Client: How does a minibinder grip a surface where positive lysine and arginine side chains surround patches of hydrophobic ones? That is the problem on this MazF family transcriptional regulator from Sulfurovum sp. FS08-3.

Target: MVGDIYLAKIYFTSGENYKLRPILIIKQNSFGDVIYIPFTTNTQNQNAFTFTNNFLKEGEFKKQSYLIVDKTCTLQKNLLTKKIATIKNEILKDVLNRYCGFLHNEKVE

Starting binder: QNDYEWDDEFVEYAAQEAYKYSDRFRSREDIEEFLDAFADFMWDDDDDDGDFDEAFAAFVRFYLNR

A model of the two together, with the target as the first chain:
């Protein structure tokens, strides 16, 4: 689960509309939730972590993608629809270090 | 690796919706093949006003004519 990449149902505020989006699972809790970092194809995010397929143990991305490492969310596991990849352990460590660095530096800019 | 299957509940929902557009969707394998293609299609769109039903309708016509 941790280090796995899933397609998940990501709902908008209305609660009726969603998109299937890839997300990186970084933590599980005992309440049936996961903590995740979202992917995007949009390079306009200032803290986007460029992602390449050689970061994966398994699976592949067909489009250039980026991790939004300063944006974490919680999601119930039942909104996960399909596992699509698994990230290499060393890359997961780098992603977590970048996220933790963001948290420690409240004045990122 | 066994986690690489589509969620059963999601497949059932997709099947019910896909049948509205064509009876060529007859098996779970047909729906899973469609969903794989649809996921790739949706991933190219980072627009925050995404509507699943609208995206589904747009893509199913493309998929049936490919």
């Amino acid at each position: 689960m941790v280090g796995d990449i899933y397609l998940a149902k990501i709902y908008f505020t209305s609660g009726e509309n969603y998109k299937l989006r890839p997300i990186l699972i970084i933590k599980q809790n005992s309440f049936g939730d996961v903590i995740y970092i979202p992917f995007t194809t949009n390079t306009q995010n200032q803290n986007a972590f460029t992602f390449t397929n050689n970061f994966l143990k398994e699976g592949e991305f067909k489009k250039q993608s980026y991790l939004i490492v300063d944006k974490t969310c919680t999601l119930q596991k039942n909104l996960l629809t399909k596992k699509i990849a698994t990230i290499k352990n060393e890359i997961l460590k780098d992603v977590l270090n970048r996220y933790c660095g963001f948290l420690h530096n409240e004045k990122v800019e | 690796q066994n986690d690489y299957e589509w969620d059963d509940e999601f497949v059932e929902y997709a099947a019910q919706e896909a049948y509205k557009y064509s009876d060529r969707f007859r098996s779970r394998e047909d729906i899973e093949e469609f969903l794989d293609a649809f996921a790739d299609f949706m991933w190219d769109d980072d627009d925050d006003d995404g509507d699943f039903d609208e995206a589904f309708a747009a893509f199913v016509r493309f998929y049936l004519n490919r």

Consultant: This one pairs acidic side chains with the charges and lays aromatic rings against the patches. Every structure and binding outcome here is computed, and none is measured. Each design is compared with the incumbent, the best so far.

Client: Is Trp6Met, in the binder's opening loop, bad news for binding?

Consultant: Yes, predicted binding suffers greatly. Trp6 rests against the target's Leu7, Leu20, Thr81 and Lys82, and with methionine no reliable bound arrangement emerges. A slim, flexible chain probably cannot replace the broad ring.

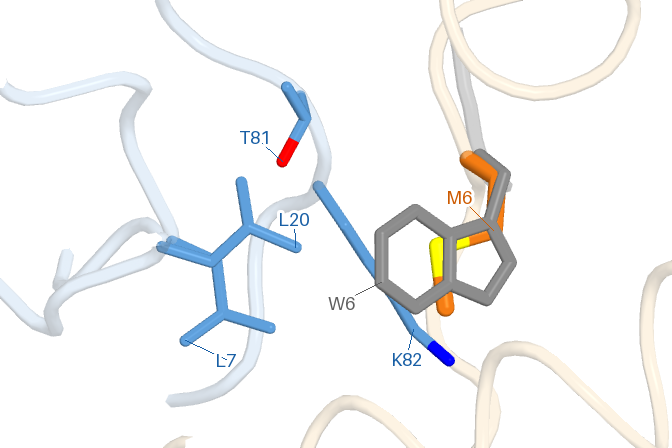
Trp6Met overlaid on the earlier pose near target Leu7, Leu20, Thr81 and Lys82, with the old side chain gray, the new orange and the target's residues blue. Throughout, dashed lines are the polar contacts of just the one model drawn; some don't hold up in repeat predictions, and the text doesn't count them.

Client: Glu5Gln, next door, would impair recognition of the target. True?

Consultant: Not true; predicted recognition stays steady. Either side chain only grazes target Thr81 and Lys82, so the charge seems dispensable.

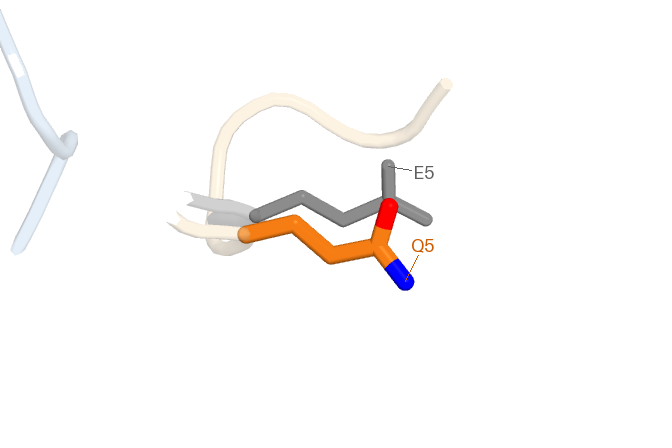
Glu5Gln, with no target residue near enough to draw.

Client: Do the loop replacements Asp3Ala and Asp46Glu bring about stronger binding?

Consultant: No; modelled binding matches the incumbent's. Position 3 loses its backbone hydrogen bond to target Lys83. The longer Glu46 keeps the salt bridge to target Arg21 and adds hydrogen bonds to Lys19, Thr40 and Thr41. Gain and loss may cancel.

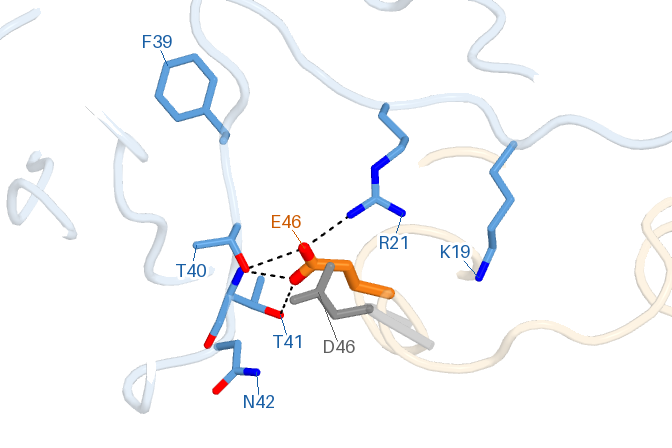
Asp46Glu among target Lys19, Arg21, Thr40 and Thr41.

Client: Should Trp6Tyr be considered a gain-of-binding variant?

Consultant: No, it loses predicted binding. Tyrosine keeps contact with target Lys82 but gives up Leu7, Leu20 and Thr81. A smaller, more polar ring apparently cannot span this patch.

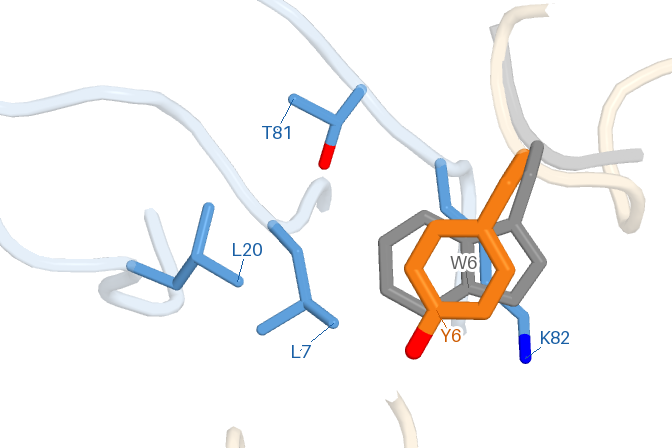
Trp6Tyr beside target Leu7, Leu20, Thr81 and Lys82.

Client: What is the expected effect of Tyr4Asn with Asp7Glu, both in the opening loop?

Consultant: They are expected to diminish binding. Tyr4 hydrogen-bonds to target Glu58 and lies against Lys83 and Ile84, which the short asparagine fails to do. Glu7 preserves the backbone bond to target Thr81. That points to the missing ring, though neither replacement is tested alone.

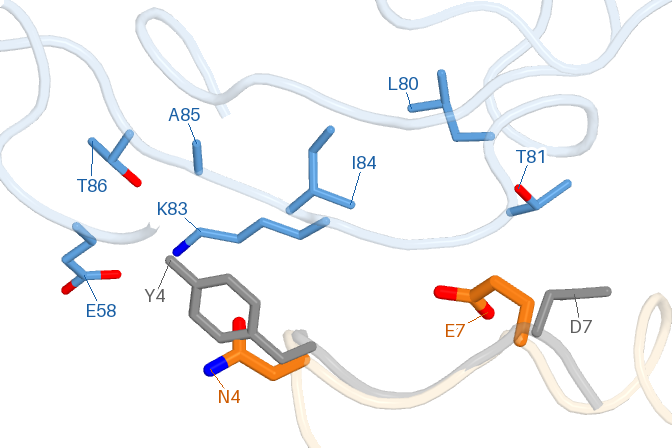
Tyr4Asn and Asp7Glu near target Glu58, Thr81, Lys83 and Ile84.

Client: Would Asp7Gln with Met42Glu, in the second helix, mature affinity?

Consultant: No, predicted affinity stays flat. Gln7 retains the backbone bond to target Thr81 and adds a hydrogen bond to Asn78. Position 42 shifts from target Leu20 to Lys19, while the binder's Phe38 moves against Leu20, perhaps compensating.

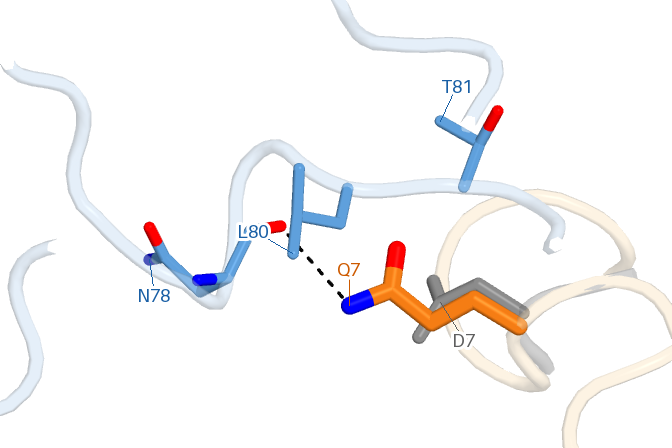
Asp7Gln with target Asn78, Leu80 and Thr81.

Client: Is Tyr13Glu, in the first helix, with the loop replacement Asp51Gly bad news?

Consultant: No, predicted binding rises, and this design becomes the incumbent. Tyr13 only brushes target Tyr18, whereas glutamate forms a salt bridge with Lys9. Gly51 makes little contact itself, but the binder's Phe52 gains backbone bonds to target Asn17 and Tyr18, and its Glu54 bonds to Asn17. Glycine may let the loop settle closer, though the credit belongs to the pair.

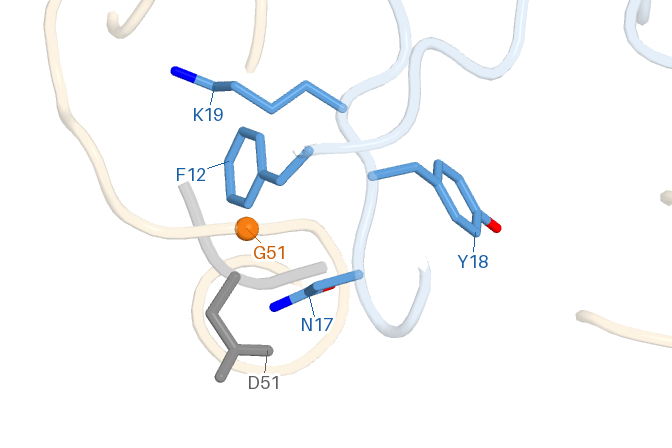
Asp51Gly near target Phe12, Asn17, Tyr18 and Lys19.

Client: Phe10Tyr, in the first helix, would impair recognition. True?

Consultant: Not true; computed recognition holds level. Both rings sit against target Lys9, Leu20 and Thr81. The hydroxyl adds a hydrogen bond to Tyr18, which may merely repay the cost of leaving water.

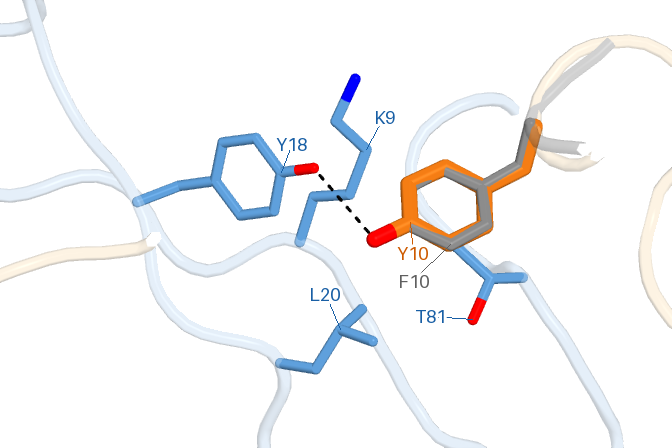
Phe10Tyr with target Lys9, Tyr18, Leu20 and Thr81.

Client: Do Glu5Asn and Asp47Gln, both in loops, strengthen binding?

Consultant: No, predicted binding matches the incumbent's. Position 5 still skims target Thr81 and Lys82, and position 47 loses only a faint contact with Lys19. Neither acid seems to contribute much.

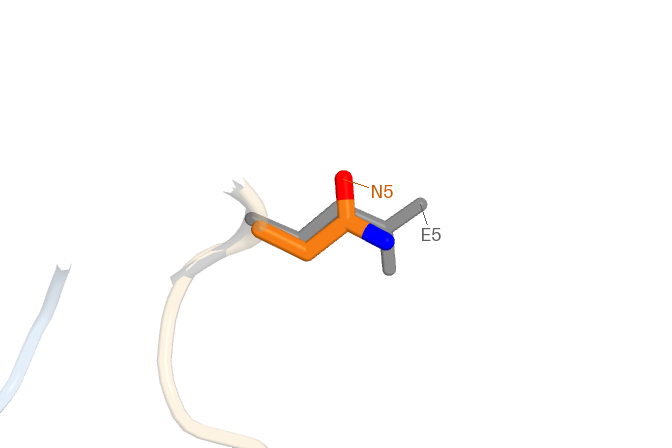
Glu5Asn, with no target residue within drawing range.

Client: Is Asp47Tyr a gain-of-binding variant?

Consultant: No, it is neutral in the predictions. Tyr47 gains a backbone bond to target Lys19 as the binder's Asp48 loses one, which looks like an even trade.

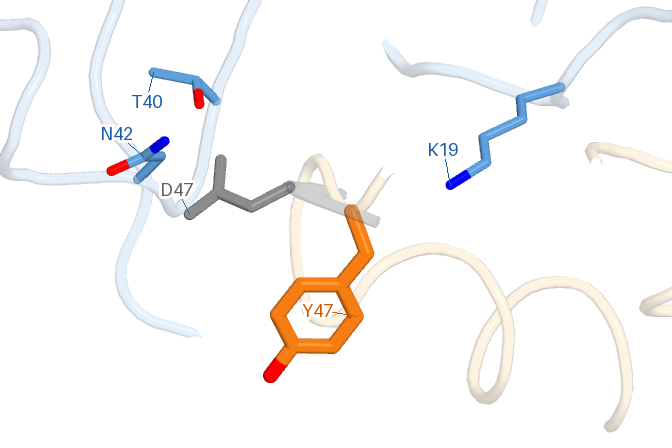
Asp47Tyr near target Lys19, Thr40 and Asn42.

Client: What should I expect from the loop replacements Asn2Ser and Trp43Phe?

Consultant: They are expected to have no real effect. Position 2 stays clear of the target. Phe43 keeps target Pro22 and picks up Phe61, but drops Phe39, Thr40, Thr41 and the hydrogen bond to Ser65. New contacts from the binder's Tyr4 to target Lys82 and from Asp40 to target Lys62 may offset that.

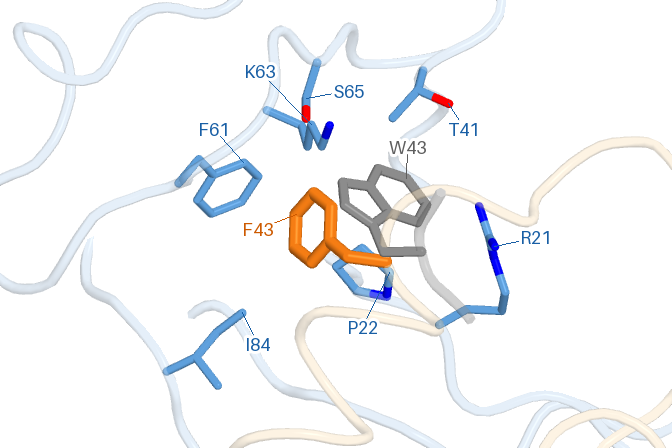
Trp43Phe among target Pro22, Thr41, Phe61 and Ser65.

Client: Would Glu13Lys with Asp47Tyr be affinity-maturing?

Consultant: No, modelled affinity stays flat. The salt bridge to target Lys9 disappears, and Tyr47 hardly meets Lys19, while the binder's Asp45 gains a salt bridge with target Arg21. So the Lys9 pairing appears replaceable.

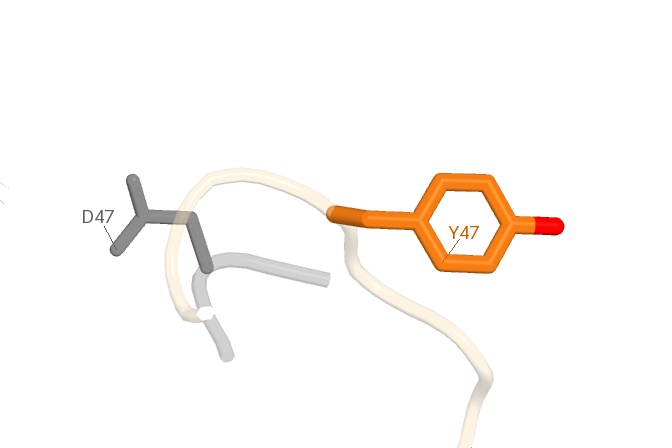
Asp47Tyr with the old binder overlaid on the new pose, and no target residue close enough to show.

Client: Is Trp6Asp with Gly51Phe bad news?

Consultant: Yes, predicted binding suffers severely, and no dependable pose is found. Aspartate puts a charge where tryptophan covers target Leu7 and Leu20, while phenylalanine may crowd the loop near Asn17 and Tyr18. The other Trp6 replacements suggest that losing the ring could suffice.

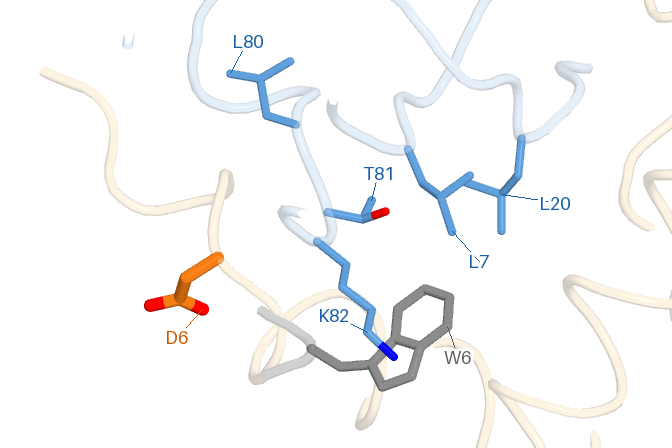
Trp6Asp overlaid on the earlier pose beside target Leu7, Leu20, Thr81 and Lys82.

Client: Met42Asn would impair recognition. True?

Consultant: Not true; predicted recognition improves, making this the incumbent. Position 42 gives up target Leu20, and both Asn42 and the binder's Trp43 form backbone bonds to target Arg21. Trp43 leaves target Phe39, Thr40 and Thr41 and now lies against Pro22, Phe61 and Ile84. The benefit plausibly comes from reseating this stretch.

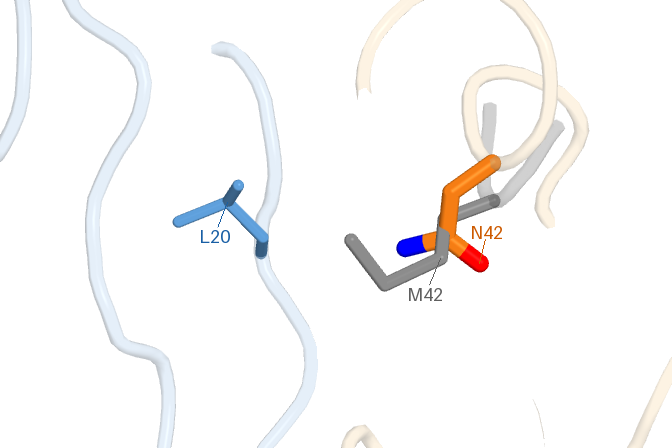
Met42Asn beside target Leu20.

Client: Does Glu13Asn with Asp40Lys, in the second helix, bring stronger binding?

Consultant: No, predicted binding weakens sharply. The salt bridges to target Lys9 and Lys62 both vanish, as do the backbone bonds to Arg21 and the bond to Ser65. Since an earlier design tolerates losing Glu13, I suspect Lys40, which faces a like charge on target Lys62, but it is not tested alone.

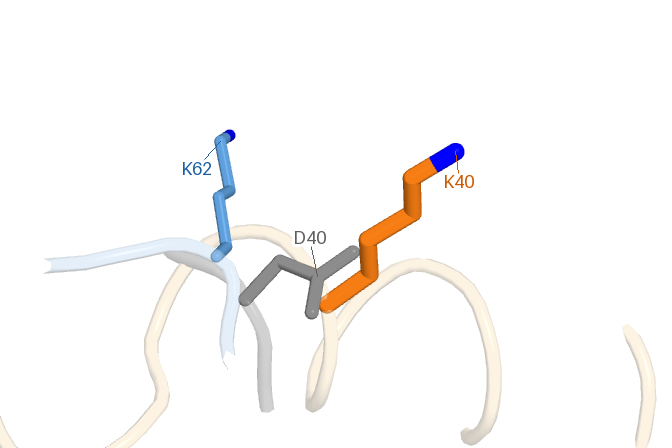
Asp40Lys beside target Lys62.

Client: Is Trp43Phe, alone on this incumbent, a gain-of-binding variant?

Consultant: No, it loses predicted binding. Phenylalanine keeps target Pro22 and Phe61 but forfeits Ile84, the Ser65 hydrogen bond and the backbone bond to Arg21. The same replacement is tolerated alongside Asn2Ser when Met42 is present, so tryptophan seems to matter more in the reseated loop.

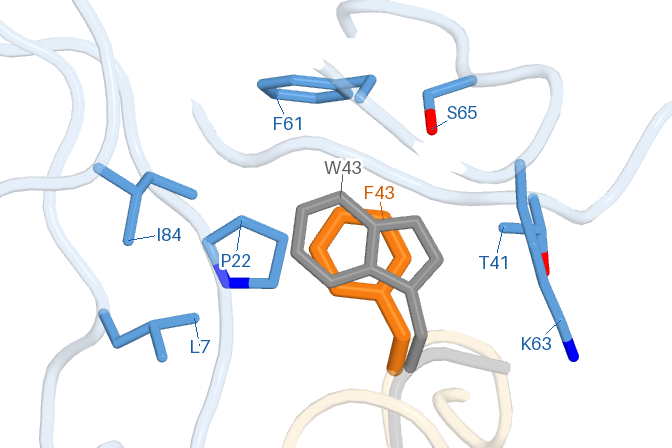
Trp43Phe near target Pro22, Phe61, Ser65 and Ile84.

Client: And the expected effect of Trp43Tyr?

Consultant: It is expected to diminish binding. Tyrosine does hydrogen-bond to target Ser65, yet it too loses Ile84 and Arg21. As with phenylalanine, the binder's Asp45 also lets go of target Thr41. Tryptophan's shape probably counts here, beyond its ability to donate a hydrogen bond.

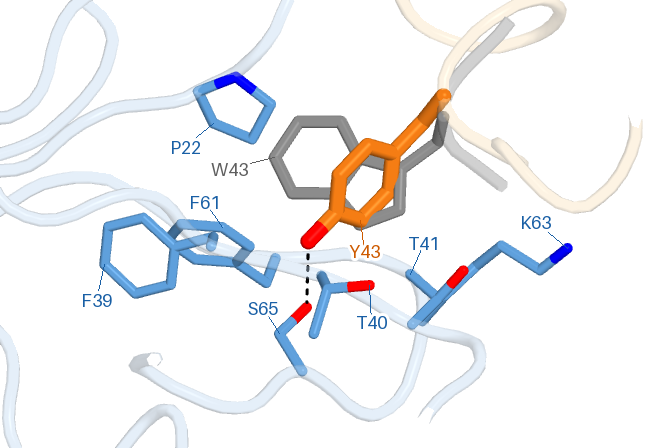
Trp43Tyr among target Pro22, Thr41, Phe61, Lys63 and Ser65.

Client: Would Glu5Arg with Phe41Ala, in the second helix, mature affinity?

Consultant: Yes, predicted affinity matures, and both are carried forward. Position 5 still only grazes target Thr81 and Lys82, position 41 has no lasting target contact before or after, and Asn42 even loses its bond to target Arg21. The contacts do not explain this gain.

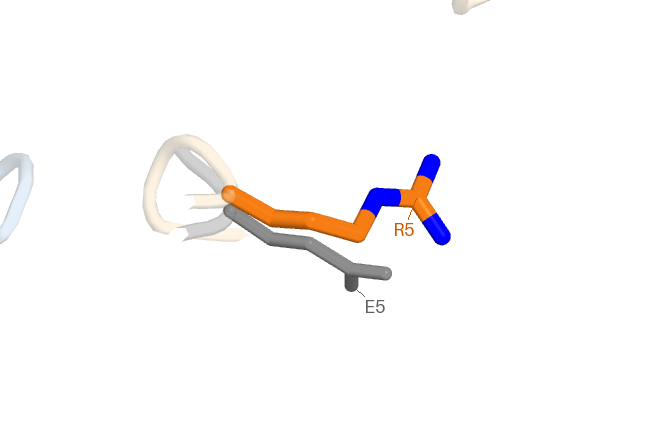
Glu5Arg, with no target residue near enough to appear.

Client: Which design is best overall?

Consultant: That one, combining Glu5Arg, Tyr13Glu, Phe41Ala, Met42Asn and Asp51Gly. It is predicted to bind far better than the start, with a confidently modelled interface.

Final binder: QNDYRWDDEFVEEAAQEAYKYSDRFRSREDIEEFLDAFADANWDDDDDDGGFDEAFAAFVRFYLNR

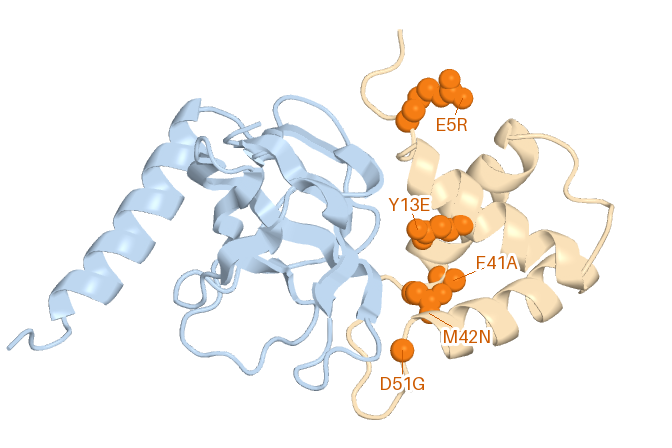
The final complex, with the target pale blue, the binder pale orange and side chains that differ from the start as orange spheres.

Client: So what does this target want from a binder?

Consultant: The predictions favor aromatic anchors: Trp6 against target Leu7 and Leu20, Trp43 against target Pro22, Phe61 and Ile84 when Asn42 precedes it, and probably Tyr4 reaching target Glu58. Position 10 accepts phenylalanine or tyrosine, and Phe38 and Phe52 also cover target Leu20.

Around these they favor acids, with Asp36, Asp40, Asp44 and Asp45 facing target Lys82, Lys62, Lys63 and Arg21 respectively. Glu13 pairs with target Lys9 but seems optional. Backbone bonds from binder positions 7, 43 and 52 fasten the edges, apparently helped by Asn42 and Gly51, while positions 5 and 47 tolerate varied side chains.

The predictions argue against shrinking the anchors, especially Trp6, and, less certainly, against a positive charge at position 40 or bulk at 51. Extra hydrogen bonds alone do not guarantee better predicted binding.